# Side-chain replacements in an antibody against a VOC domain-containing protein

Our target is a VOC domain-containing protein from Pseudomonadota: MKIDYIEFSSPELAATKDFFAQAFGWTFNDYGPEYQELADAGVSGGIASGPLAPPLVILKTDDLEAALEKIRAAGAEITKTIFDFPGGRRFEFREPGGTEMAVWSER

We start from this antibody Fv, with VH and VL each numbered sequentially: VH: QVQLVQSGAEVKKPGASVKLSCKASGFSKDVLYLSWVRQAPGQGLEWMGEIKLGRGTTNYAQKFQGRVTITADTSTSTAYMELSSLRSEDTAVYYCARDQPYYDKEFGHIILLGIDSWGQGTLVTVSS VL: DIQMTQSPSSLSASVGDKVTITCHASQGISKYLAWYQQKPGKAPKPLIYAASNLQSGVPSRFSGGGSGADYTLTISSLQPEDFATYYCQQSWSYYSTFGQGTKVEIK

The two are predicted to dock like this:
Amino acid sequence: MKIDYIEFSSPELAATKDFFAQAFGWTFNDYGPEYQELADAGVSGGIASGPLAPPLVILKTDDLEAALEKIRAAGAEITKTIFDFPGGRRFEFREPGGTEMAVWSER
Amino acid sequence: QVQLVQSGAEVKKPGASVKLSCKASGFSKDVLYLSWVRQAPGQGLEWMGEIKLGRGTTNYAQKFQGRVTITADTSTSTAYMELSSLRSEDTAVYYCARDQPYYDKEFGHIILLGIDSWGQGTLVTVSS
Amino acid sequence: DIQMTQSPSSLSASVGDKVTITCHASQGISKYLAWYQQKPGKAPKPLIYAASNLQSGVPSRFSGGGSGADYTLTISSLQPEDFATYYCQQSWSYYSTFGQGTKVEIK
Repeated sequence: MKIDYIEFSSPELAATKDFFAQAFGWTFNDYGPEYQELADAGVSGGIASGPLAPPLVILKTDDLEAALEKIRAAGAEITKTIFDFPGGRRFEFREPGGTEMAVWSER
Repeated sequence: QVQLVQSGAEVKKPGASVKLSCKASGFSKDVLYLSWVRQAPGQGLEWMGEIKLGRGTTNYAQKFQGRVTITADTSTSTAYMELSSLRSEDTAVYYCARDQPYYDKEFGHIILLGIDSWGQGTLVTVSS
Repeated sequence: DIQMTQSPSSLSASVGDKVTITCHASQGISKYLAWYQQKPGKAPKPLIYAASNLQSGVPSRFSGGGSGADYTLTISSLQPEDFATYYCQQSWSYYSTFGQGTKVEIK
């Protein structure tokens, strides 16, 4: 299970996008005023308009239920149970050290 | 507006394959999703599948899984659809189409709003 | 897959009539529904996205509504150019589906 996607949360999305473009040369796919998808940044990701928060690291698995059980058994708190979205399913968790993360699958 | 220009009509025999092209012109790098939709004579619209440009991620209708392959070449702004093991019921007009993506903050992910631009269509005739 | 069922399959109407077409999804689709108009020998034309938003250049006599699983397309005063076949499409699932179509004919 590896890092698949990084989601930034920014209260000033345009400023964050412009900084990443200027400082790092990153390019973006424009999904309107609330979201910018990273197009060429070395890893898939996006910038969502929202309150300041640590970047959300998102892992990918082929078996979401098995991943959830393994993560819980390792001591994590499940902060969002499995939910559907158009591209698959996802859950969110907090590891014992306090880092919030997500796991998704196509199925 | 984006113009989608498709390859010309094709006549094929049963068991053959066909590969259609769809070139986007007058559009920016903001064309992010393309889909293929077909229509048999006198019939309704049938969604075949989609491709997310950039990553090349595809989703296919169950009916076409294993027979359809959708690809894209972003350097030429061209998408392709290949349909294999053709049968007479595959006789149809095949459309490429631009999907309009939207970030839905309520659900926290990208959802498609529907098609906002259609190609002119390509007739594929599978001889009996 | 989400099955889309349109009603009626066909109808006859006169210029000036109010026409209502319904589209029923086999599950809730959260207003991710589009409408298209198609005339014989032509590609479909976009009419409505997100259940109720008119596409650019579409006359205001067209309107859409609904929520959950049930949606409507209304033509408030039918014009000669409105005789066509109409399709709904759900785009909630990454396996999109169309309704079977509704043919609007001149009486």

Computation, not experiment, underlies every structure and every effect on binding that follows.

## Step 1: VH R55Q

Assuming the binder acquires VH R55Q, we expect the complex to be about as stable as before. In CDR-H2, the arginine forms a salt bridge with target D4, whereas glutamine only grazes target N29 and E37. That bridge apparently contributes little in this setting. The starting design remains the running best.

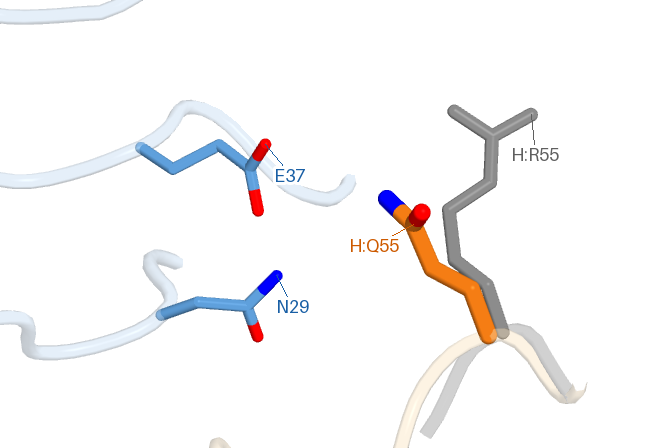
VH R55Q near target N29 and E37, with the old binder laid onto the new pose, the old side chain gray, the new one orange and target residues blue. Each close-up shows one of several predicted models, with close polar atoms joined by dashes; the text follows the consensus of the predictions, so the two can differ.

## Step 2: VH K52N and K105Y

Under VH K52N and K105Y, predicted binding is impaired. VH K52, in CDR-H2, pairs with target E37, while VH K105, in CDR-H3, pairs with target E34 and hydrogen-bonds to the backbone of target S49. The variant cannot be placed reliably, so its contacts are unknown. Removing positive charges that face glutamates is a plausible cause, though we cannot divide the blame. We keep both lysines.

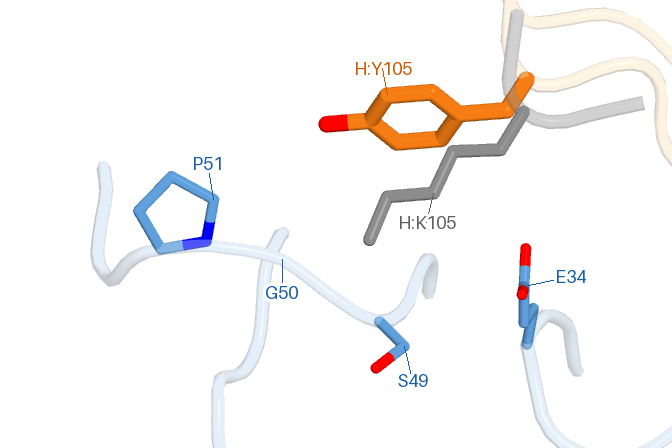
VH K105Y with target E34, S49, G50 and P51.

## Step 3: VH G54F and I111V

We take VH G54F with I111V, and the computed verdict is beneficial. In CDR-H2, glycine has no lasting contact, and phenylalanine just brushes target N29. In CDR-H3, valine rests on target P86 as isoleucine does. Elsewhere, VH F107 now meets target F83, and VL Y32 meets target P86.

Perhaps the smaller valine lets nearby rings settle against this nonpolar patch, but neither replacement is tested alone. Both enter the running best.

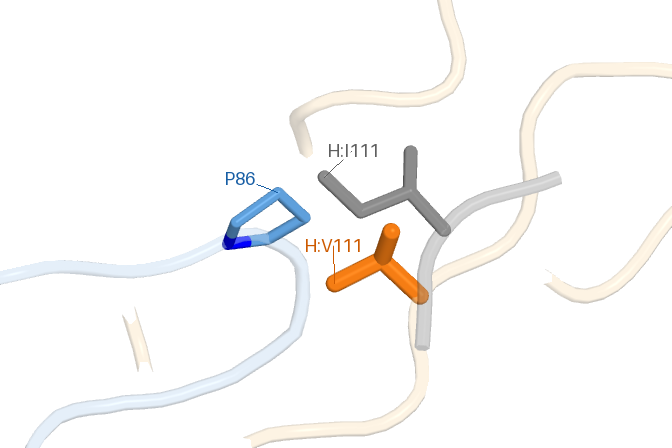
VH I111V beside target P86.

## Step 4: VH L32V and Y33V

If the binder takes on VH L32V and Y33V, the complex is predicted to be less stable. In CDR-H1, the leucine lies against target N29 and Y31, and the tyrosine against target Y31. Neither valine holds a steady contact, probably for lack of reach. VH I110 picks up target E37, but VH Y103 leaves target A48 and VH F107 leaves target F83. We drop the pair.

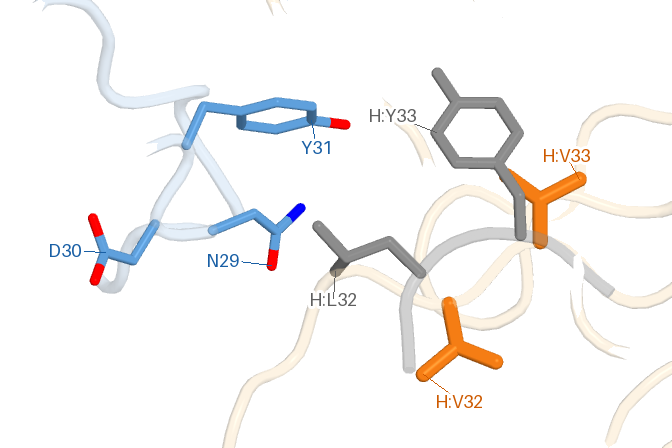
VH L32V and Y33V with target N29, D30 and Y31.

## Step 5: VH D30N

With VH D30N, modelled binding is essentially preserved. Neither aspartate nor asparagine engages the target consistently from this CDR-H1 position, which may be why removing the charge matters so little. The running best keeps its aspartate.

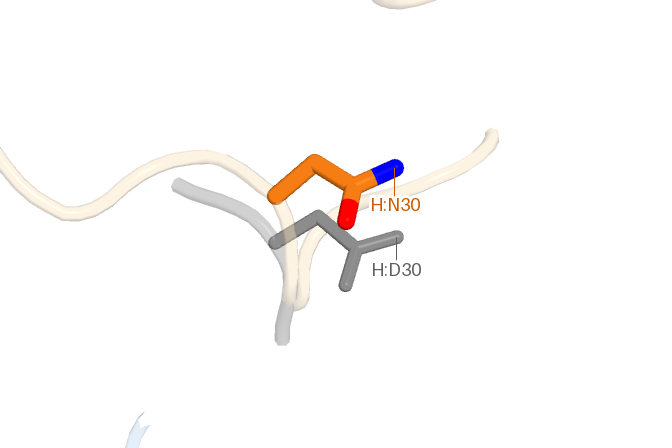
VH D30N, with no target residue close enough to draw.

## Step 6: VL S91L

Next comes VL S91L, and the prediction is favorable. Serine and leucine both make only glancing contact with target P86 from CDR-L3, so the contacts do not explain the gain. A larger nonpolar side chain might support the neighboring loops, but that is conjecture. We carry the leucine forward.

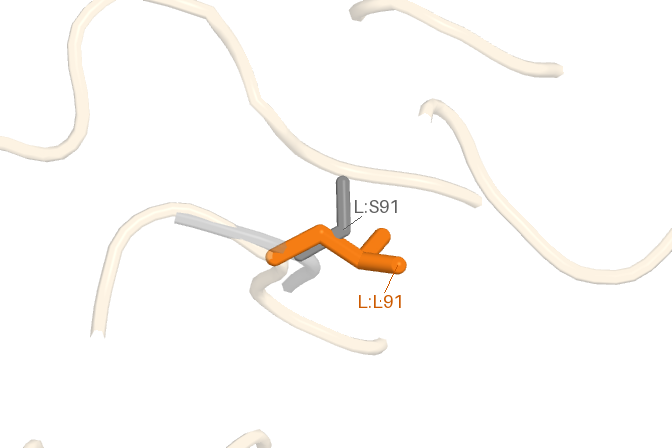
VL S91L, with no target residue near enough to be shown.

## Step 7: VH Y103I

Give the binder VH Y103I, and we expect a far less stable complex. This CDR-H3 tyrosine hydrogen-bonds to target E7 and nestles against target Y35 and A48. With isoleucine, no trustworthy pose emerges. Isoleucine has neither a hydroxyl nor a flat ring, which suggests that hydrophobicity alone is not enough here. The tyrosine stays.

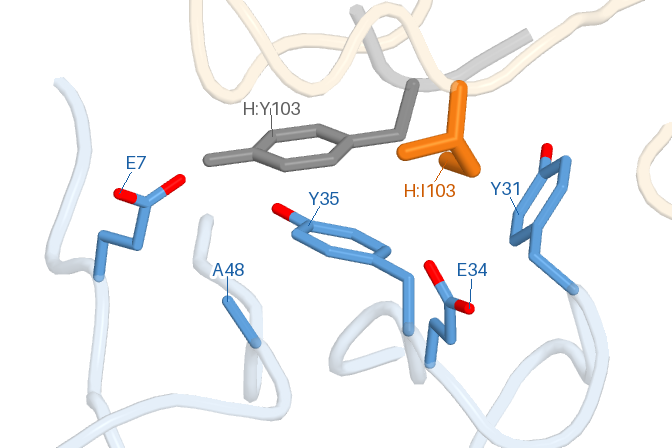
VH Y103I among target E7, Y31, E34, Y35 and A48.

## Step 8: VL Y94R

Under VL Y94R, predicted binding improves. The CDR-L3 tyrosine lies against target G87, E106 and R107 and hydrogen-bonds to that glutamate. Arginine keeps the packing with target G87 and E106 and makes a salt bridge to the latter. It also brings positive charge close to target R107, but the attraction seems to outweigh the repulsion. VL R94 joins the running best.

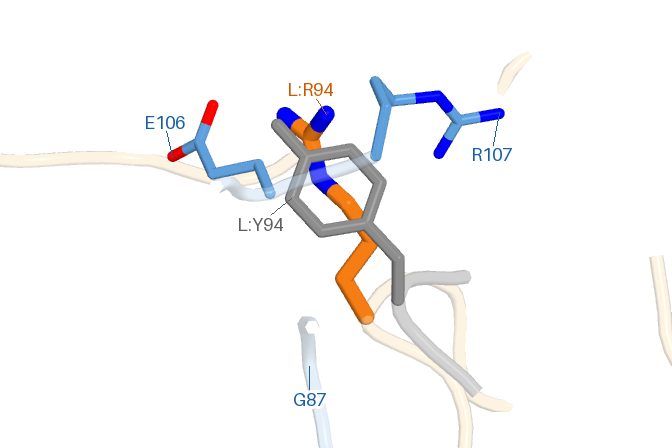
VL Y94R with target G87, E106 and R107.

## Step 9: VH E106Q

For VH E106Q, the computed verdict is inconsequential. The binder's glutamate, in CDR-H3, only skims target K80, and glutamine finds no regular partner. Opposite charges that scarcely meet are probably worth little. The running best is unchanged.

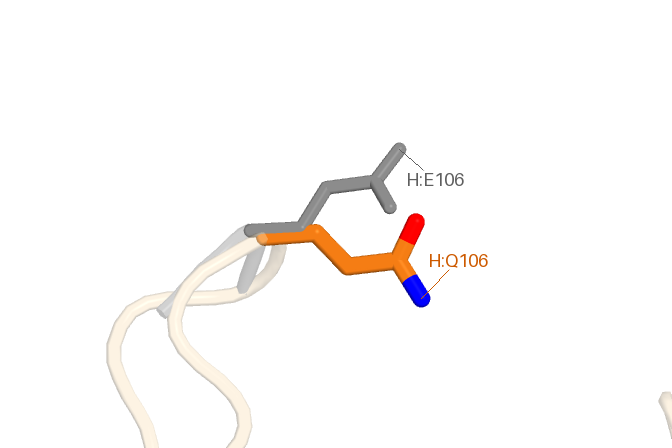
VH E106Q, with no target residue within drawing range.

## Step 10: VH Y33H and K52R

Assuming the binder acquires VH Y33H and K52R, the modelled complex becomes more stable. Histidine preserves the tyrosine's packing against target Y31 and adds a hydrogen bond to it. Arginine preserves the lysine's salt bridge with target E37 and also hydrogen-bonds to target Y31.

Notice that each replacement retains the old chemistry, a ring or a positive charge, while repositioning its polar atoms. That may explain the gain, although we cannot credit either separately. We carry both forward.

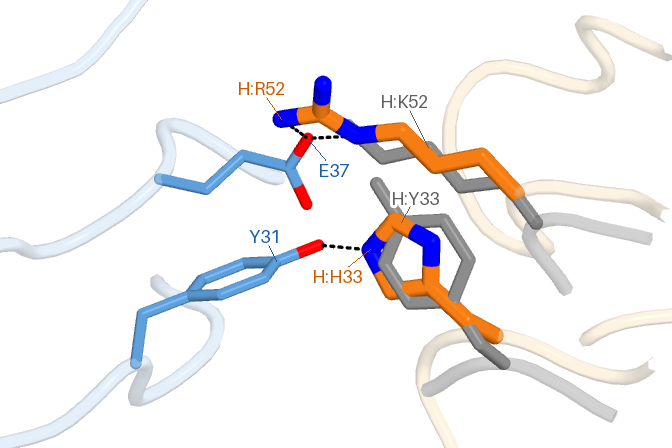
VH K52R and Y33H with target Y31 and E37.

## Step 11: VL Y32K

With VL Y32K, predicted binding is severely impaired. The CDR-L1 tyrosine sits against target P86, while lysine makes no persistent contact. The losses spread into CDR-H3: VH Y103 and H109 give up hydrogen bonds to target E7 and Y5, respectively, and VH F107 comes away from target F83. Aromatic rings pack well against proline, and this one may also help seat the adjacent loop. We retain the tyrosine.

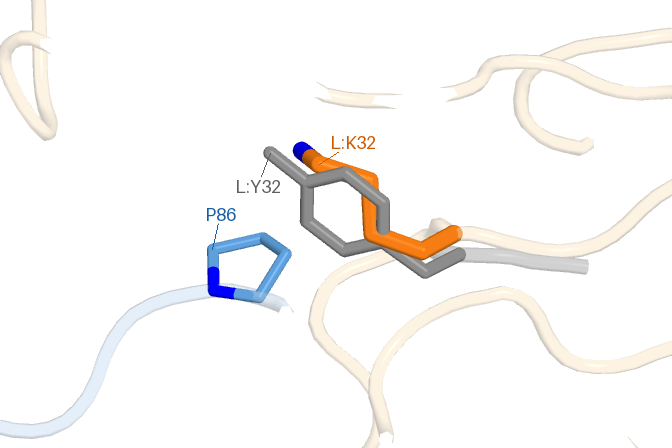
VL Y32K beside target P86.

## Step 12: VH K29Y and L32V

We turn to VH K29Y with L32V, and the computed verdict is strongly detrimental. In CDR-H1, the lysine hydrogen-bonds to the backbone of target F28, whereas tyrosine finds no stable partner. This time valine keeps the leucine's contacts with target N29 and Y31, but VH H33 stops packing against target Y31 and VH H109 loses its hydrogen bond to target Y5.

VH Y103 gains packing with target E7, and VL R94 is no longer close to target R107, evidently without compensating. VL aside, both pairs containing VH L32V fare worse, which casts suspicion on it without isolating it. We adopt neither replacement.

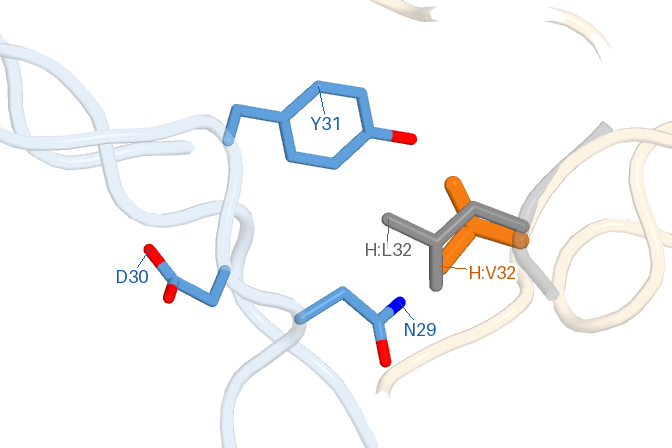
VH L32V with target N29, D30 and Y31.

## Step 13: VH N59H and H109W

If the binder takes on VH N59H and H109W, we expect a much less stable complex. VH position 59, in CDR-H2, hardly reaches target E106 with either side chain. In CDR-H3, VH H109 hydrogen-bonds to target Y5 and R90 and fits against target F85, R90 and W104. Tryptophan retains only the packing with target F85 and W104.

The hydrogen bond from VH Y103 to target E7 also goes, as does the salt bridge from VL R94 to target E106. The bulkier ring is the likelier cause, though it is not tested alone. The running best stands.

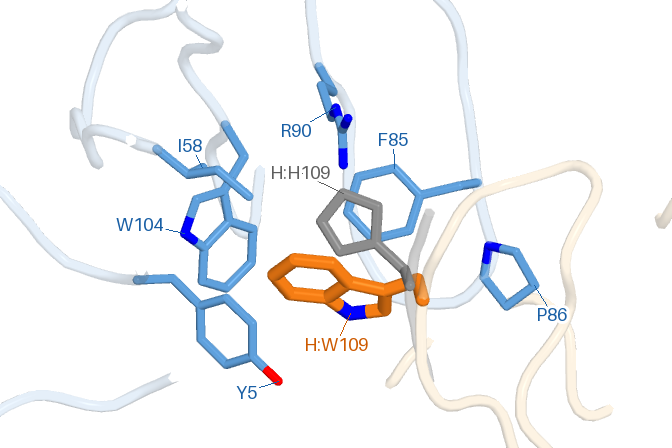
VH H109W among target Y5, I58, F85, P86, R90 and W104.

## Step 14: VH R52Y and V111Q

Under VH R52Y and V111Q, modelled binding is greatly impaired. The arginine's bonds to target Y31 and E37 vanish, and tyrosine instead lies against target P86, which glutamine contacts as valine does.

The pose shifts: VH F54 now meets target E37 and A39, and VH Y102 meets target G32, while VH H33 loses its hold on target Y31 and VH Y103 its hydrogen bond to target E7. As in step 2, losing the positive charge at VH 52 may matter, as may placing a polar amide against proline. We discard both replacements.

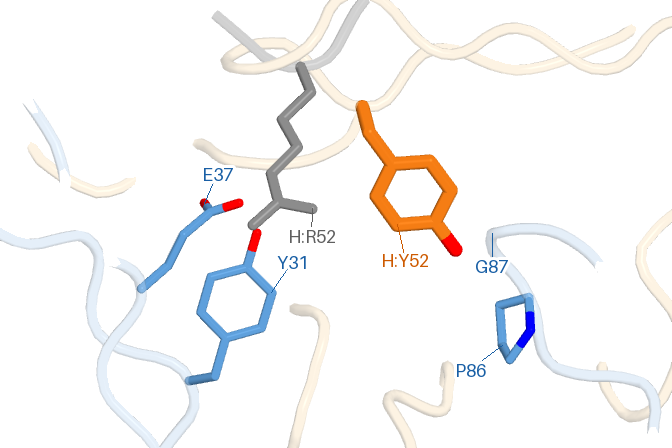
VH R52Y with target Y31, E37, P86 and G87.

## The final design: VH Y33H, K52R, G54F and I111V with VL S91L and Y94R

The overall best is the design from step 10: VH: QVQLVQSGAEVKKPGASVKLSCKASGFSKDVLHLSWVRQAPGQGLEWMGEIRLFRGTTNYAQKFQGRVTITADTSTSTAYMELSSLRSEDTAVYYCARDQPYYDKEFGHIVLLGIDSWGQGTLVTVSS VL: DIQMTQSPSSLSASVGDKVTITCHASQGISKYLAWYQQKPGKAPKPLIYAASNLQSGVPSRFSGGGSGADYTLTISSLQPEDFATYYCQQLWSRYSTFGQGTKVEIK

It is predicted to bind far better than the starting design, and its interface is modelled with confidence.

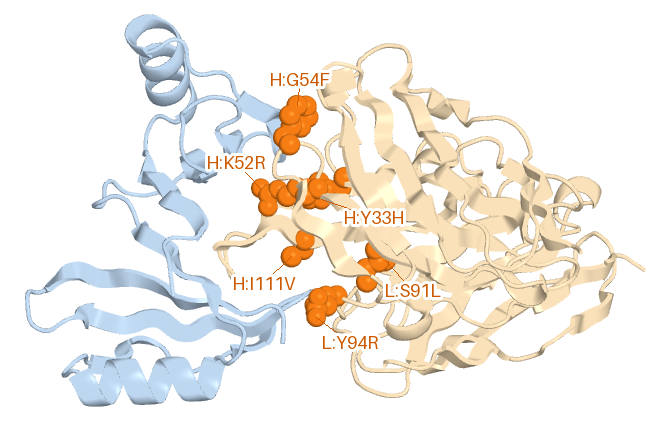
The whole final complex, with the target pale blue, the binder pale orange and side chains that differ from the start as orange spheres.

So what does this target want? Around target Y31 and E37, the predictions favor leucine at VH 32, a hydrogen-bonding ring at VH 33 and a positive side chain at VH 52, with histidine and arginine the best pairing tried. Beside target E7 and Y35, they favor the ring and hydroxyl of VH Y103.

Around target F85 and P86, the favored design offers nonpolar and aromatic surfaces from VH F107, VH V111, VL Y32 and VL W92, along with the compact, hydrogen-bonding VH H109. Leucine is preferred to serine at VL 91, for unclear reasons. Positive charges face the target's glutamates, VL R94 at target E106 and VH K105 at target E34, while VH K29 reaches the target backbone.

VH 30, 55 and 106 each tolerate the neutral amide tried. The predictions argue against giving up the tyrosines at VH 103 and VL 32. On the less direct evidence of paired replacements, they also argue against shortening VH 32 and 33, enlarging VH 109, making VH 111 polar, or removing the positive charges at VH 29, 52 and 105.